Biochemist: The site centres on a serine near the start of a helix in our target, a viral transglycosylase SLT domain-containing protein.

Its sequence is: MIQQAHKKADKGFNDIVAQLYEQEFKTQEKAKYEHIRQAKEKAIEEQRAEADRIEREQEVVPNTATNGNIGTDWSSVSPEIAANYIASKTGVGASKWLDVIYKESGGNPYALNSLSCYGLLQIMQSVHGQVSNLSPQDYLDKAVSIYQGSGGSAWATW

The starting nanobody, numbered sequentially like the target, is: EVQLVESGGGLVQPGGSLRLSCAASGFTFSNYFMAWFRQAPGKEREFVAESLSADNIYYGASVVGRFTMSRDDSKNTVYLQMNSLRAEDTAVYYCAAIVFSRGGTRRDYWGQGTLVTVSS

Structural biologist: All structures and binding outcomes here are computed predictions, not measurements. That serine is target S95. Binder E50 hydrogen-bonds to it and to the backbone there and at A94, while binder F33, I98 and F100 pack around it.

Biochemist: What happens to affinity with L to Y at position 52 and G to R at 103?

Structural biologist: Predicted affinity rises. In CDR2, leucine touches only target N63, whereas the larger tyrosine also reaches A65 and E80. In CDR3, glycine has no steady contact, but arginine forms a salt bridge with target E55. Either could explain the gain, despite binder Y58 losing its packing on target N84 and binder R107 nearing the like-charged target R56. Both edits enter the parent sequence, our best design so far.

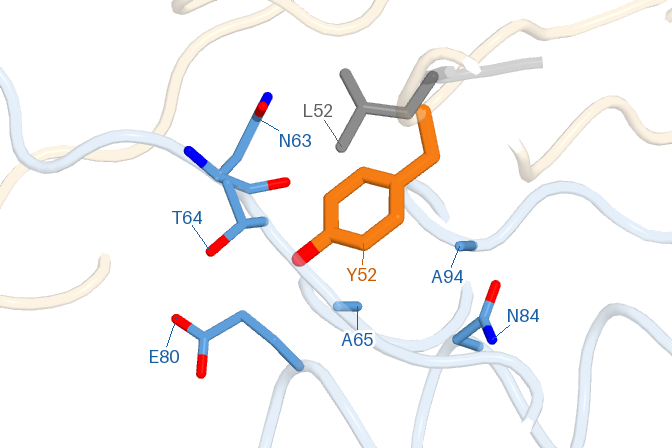
L to Y at 52 near target N63, A65 and E80, with the old side chain gray, the new orange and target residues blue. Throughout, dashed lines are the polar contacts of just the one model drawn; the text goes by what most predictions agree on, which may be fewer bonds.

Biochemist: Is it deleterious to combine F to Y at position 33, V to T at 99 and S to T at 101?

Structural biologist: No, it is predicted to be advantageous, and all three carry forward. CDR1 position 33 keeps target S95 and L98 but loses A94. Position 99 lets go of target V60, and 101 trades a hydrogen bond to target E55 for a glancing contact with E59. Those losses don't explain the gain, though binder Y58 regains its packing on N84 and the R107 repulsion disappears.

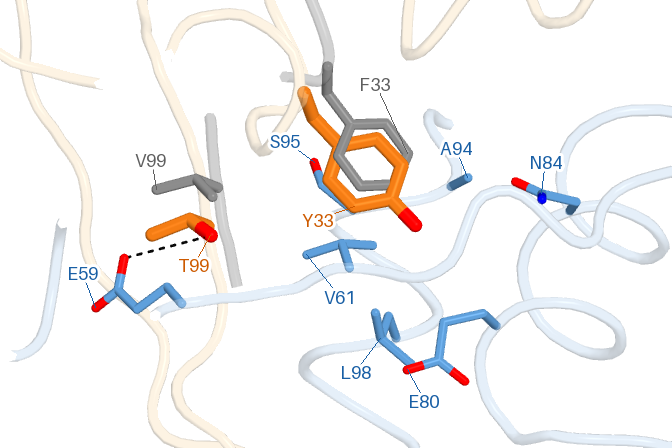
F to Y at 33 and V to T at 99, with target E59, S95 and L98.

Biochemist: Would N to R at position 31 and I to V at 98 be worth keeping?

Structural biologist: No, predicted binding declines sharply, and no reliable complex emerges. Binder N31 has no steady contact in the parent, while I98 rests on target S95. Shortening it may loosen that central packing, but the arginine could also be responsible.

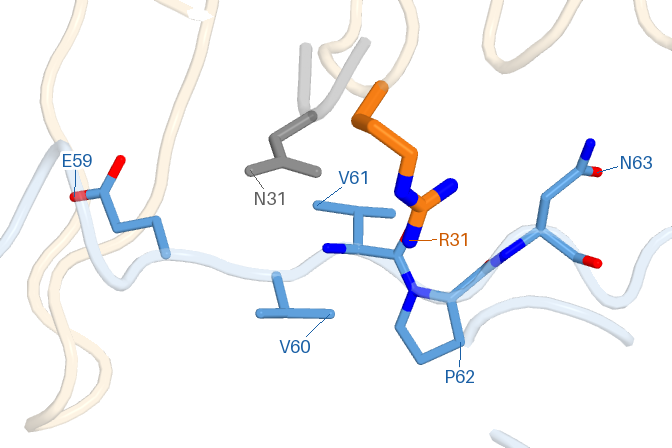
N to R at 31, overlaid on the parent pose near target V60 and P62.

Biochemist: Might a mutant with F to K at position 100 and R to K at 103 bind more poorly?

Structural biologist: Yes, much poorer binding is expected, with no dependable pose. Binder F100 packs against target S95, L98, D99 and Y102, a surface that a flexible, charged lysine probably covers badly. Binder R103 by now only grazes target E55, so I suspect the lost ring more.

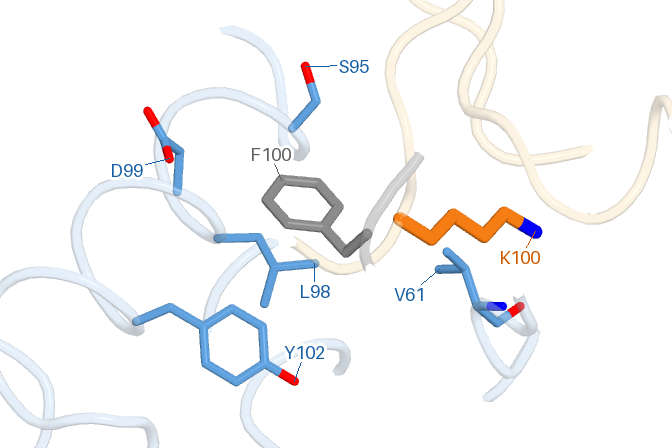
F to K at 100, overlaid on the parent pose near target L98, D99 and Y102.

Biochemist: How do Y to R at position 32, Y to L at 58 and I to H at 98 affect the bound state?

Structural biologist: It is strongly destabilised in the prediction, leaving the binder's placement uncertain. Binder Y32 has no steady contact, but Y58 hydrogen-bonds to the target N84 backbone and packs on N84, A87, S88 and A94. Histidine also puts a polar ring where I98 meets S95. The blame can't be separated.

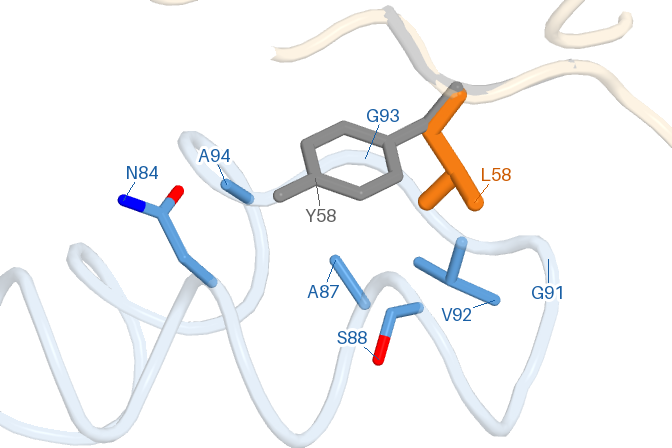
Y to L at 58, overlaid on the parent pose near target N84, A87 and S88.

Biochemist: What would you anticipate from Y to K at position 58, T to V at 101 and Y to N at 109?

Structural biologist: A steep predicted decline, without a convincing pose. Lysine brings a charge to the uncharged patch around target A87. Binder T101 only brushes target E59, and Y109 has no steady contact, though it might support CDR3.

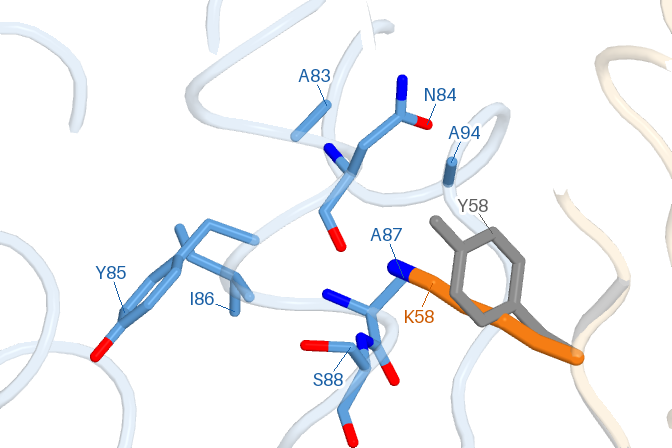
Y to K at 58, overlaid on the parent pose near target N84 and A87.

Biochemist: Where does affinity go with Y to N at position 58 and T to I at 105?

Structural biologist: It rises in the model, and both edits join the parent sequence. Asparagine keeps only the contact with target A87, position 105 has no steady contact before or after, and binder R106 loses a salt bridge to target D99. The contacts don't explain the improvement, but the ring at 58 appears dispensable.

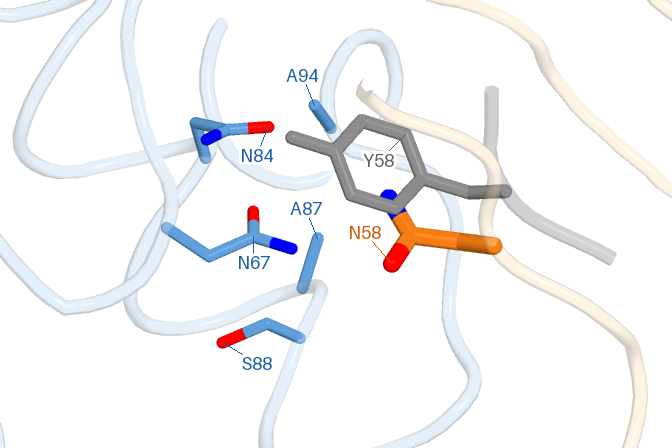
Y to N at 58, with target N84, A87 and S88.

Biochemist: Are Y to F at position 52, N to S at 56 and F to R at 100 deleterious together?

Structural biologist: Yes, severely so in the prediction, which finds no trustworthy pose. Binder Y52 hydrogen-bonds to the target N63 backbone, and phenylalanine lacks its hydroxyl. Binder N56 hydrogen-bonds to target N84, which serine may not reach. Position 100 again swaps its ring for a charge.

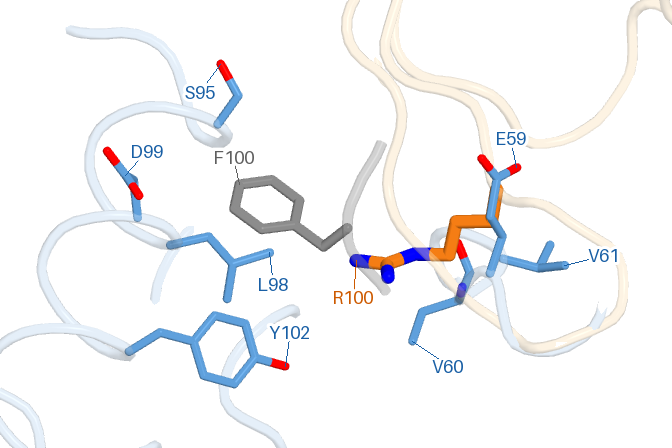
F to R at 100, overlaid on the parent pose near target L98, D99 and Y102.

Biochemist: Would you keep Y to I at position 52, T to R at 101 and R to W at 106?

Structural biologist: No, modelled binding drops heavily and the pose is unresolved. Isoleucine cannot offer target N63 a side-chain hydrogen bond. Tryptophan removes the positive charge beside target D99, and arginine adds bulk where T101 skims target E59. Any could matter.

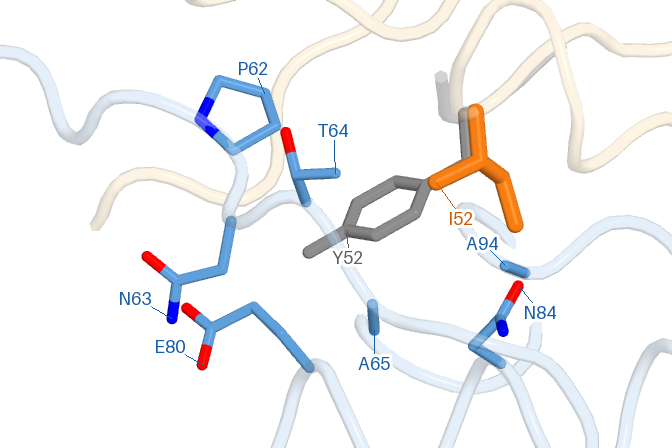
Y to I at 52, overlaid on the parent pose near target N63 and A65.

Biochemist: Should G to L at position 104 with D to E at 108 bind more poorly?

Structural biologist: Yes, far poorer binding is expected, with no settled placement. Binder G104 lightly touches target Y102, and D108 has no steady contact. Glycine may allow a CDR3 bend that leucine resists.

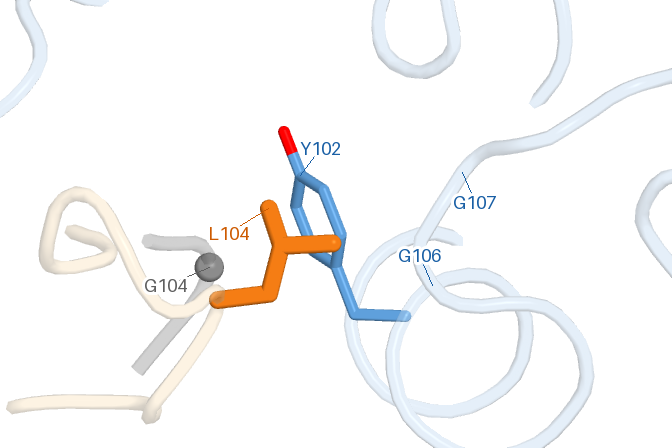
G to L at 104, overlaid on the parent pose near target Y102.

Biochemist: How would you characterise the bound state with A to S at position 54 and G to L at 104?

Structural biologist: It is greatly destabilised in the model, with no clear pose. Binder A54 has no steady contact and serine is a small change, so suspicion falls on the shared leucine.

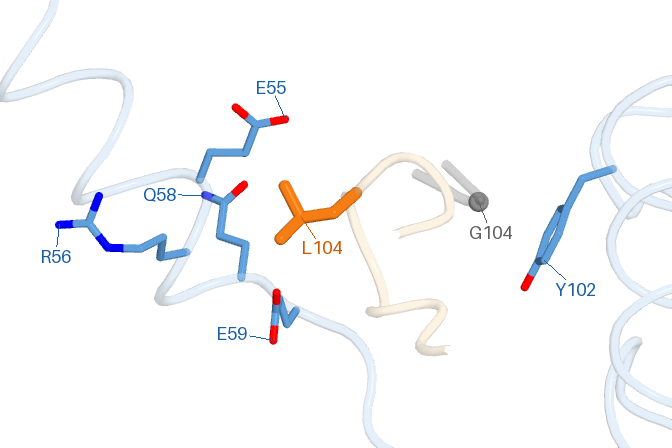
G to L at 104, overlaid on the parent pose with target E55, E59 and Y102.

Biochemist: What do you anticipate for S to D at position 53 with G to L at 104?

Structural biologist: A large predicted decline, again lacking a reliable complex. Binder S53 has no steady contact either. Leucine at 104 is the likely common cause, although it never appears alone.

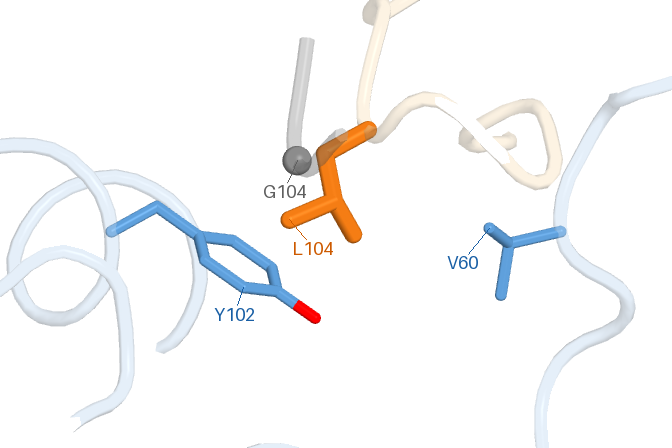
G to L at 104, overlaid on the parent pose with target V60 and Y102.

Biochemist: What happens to affinity with N to S at position 31 and T to E at 99?

Structural biologist: Predicted affinity falls a long way, and the pose becomes uncertain. In this parent, binder N31 grazes target P62 and T99 grazes V60. Such light contacts explain little, but glutamate may be unwelcome near hydrophobic V60 and acidic E59 on the target.

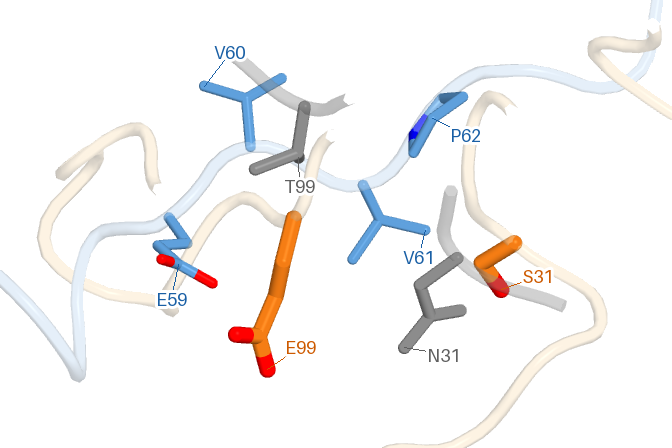
N to S at 31 and T to E at 99, overlaid on the parent pose near target E59, V60 and P62.

Biochemist: Is a mutant with Y to T at position 59, R to Y at 102 and G to Q at 104 at a disadvantage?

Structural biologist: Yes, a large predicted one, with no credible pose. Binder Y59 just touches target G91, and binder R102 brushes target Q58 and E59. Losing a positive charge beside that acidic stretch may hurt, as may replacing the glycine.

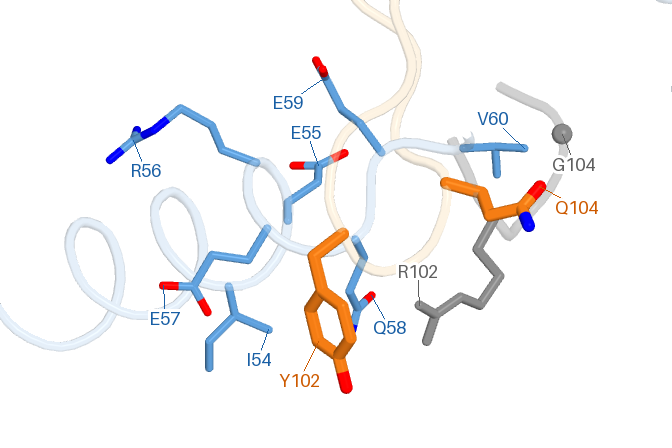
R to Y at 102 and G to Q at 104, overlaid on the parent pose near target E55, Q58 and E59.

Biochemist: Are T to P at position 99 and F to W at 100 worth adopting?

Structural biologist: No, computed binding declines drastically, and no pose is well supported. Proline constrains the backbone beside target V60, and tryptophan may be too large for the phenylalanine's place against target L98 and Y102.

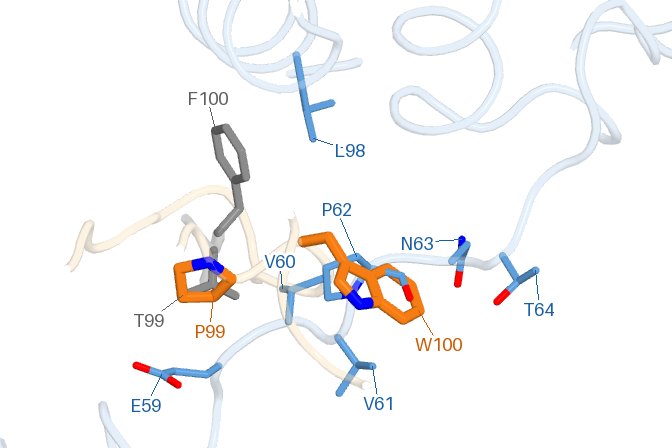
T to P at 99 and F to W at 100, overlaid on the parent pose near target V60 and L98.

Biochemist: Might S to L at position 53, N to S at 58 and G to Y at 104 weaken binding?

Structural biologist: Yes, poorer binding is expected, though a pose remains. Leucine gains a faint contact with target A65. Serine exchanges packing on target A87 for slight touches there and at V92, G93 and A94. Tyrosine packs on target Y102, so a large side chain can fit at 104, but the mutant still falls short and the parent stays.

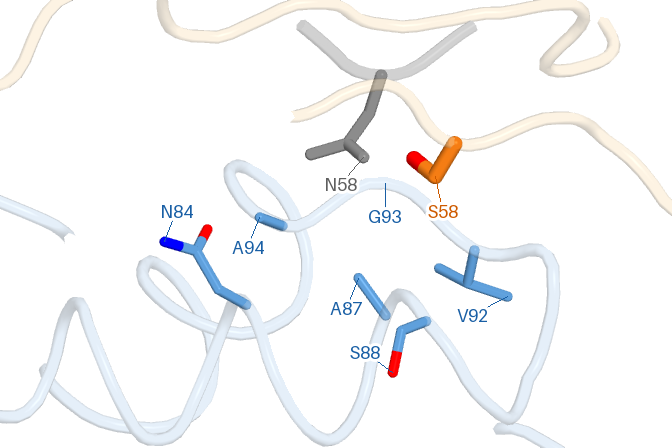
N to S at 58, with target A87, V92, G93 and A94.

Biochemist: Which design is best overall?

Structural biologist: The mutant that introduces N58 and I105, also carrying Y33, Y52, T99, T101 and R103. It is predicted to bind far better than the start, with moderate confidence in its interface.

Its sequence is: EVQLVESGGGLVQPGGSLRLSCAASGFTFSNYYMAWFRQAPGKEREFVAESYSADNINYGASVVGRFTMSRDDSKNTVYLQMNSLRAEDTAVYYCAAITFTRRGIRRDYWGQGTLVTVSS

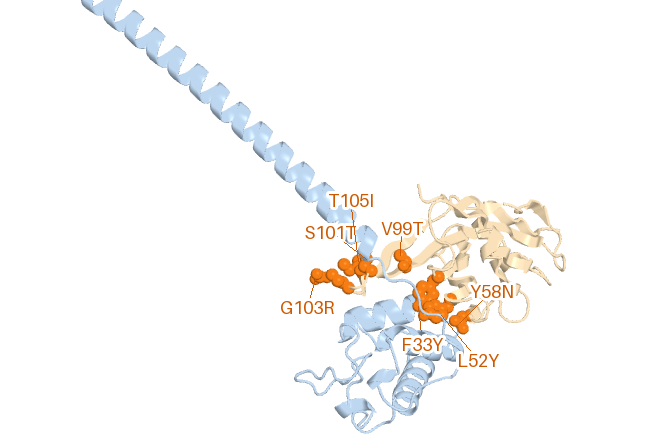
The final complex, target pale blue and binder pale orange, with side chains that differ from the start as orange spheres.

Biochemist: So what does this target want from a binder?

Structural biologist: The predictions favor close packing around target S95 and L98 from binder Y33, I98 and F100, with E50 supplying hydrogen bonds and framework F47 covering target G91 to G93. In CDR2, they favor tyrosine at 52 for target N63, and asparagines at 56 and 58 for N84 and A87. Binder R106 and R107 suit acidic target D99 and E55, the latter through a salt bridge.

They disfavor replacing binder F100, I98, Y52 or G104, or putting glutamate or proline at 99. Every mutant carries several edits, so these preferences remain inferences, and more contacts do not always mean better predicted binding.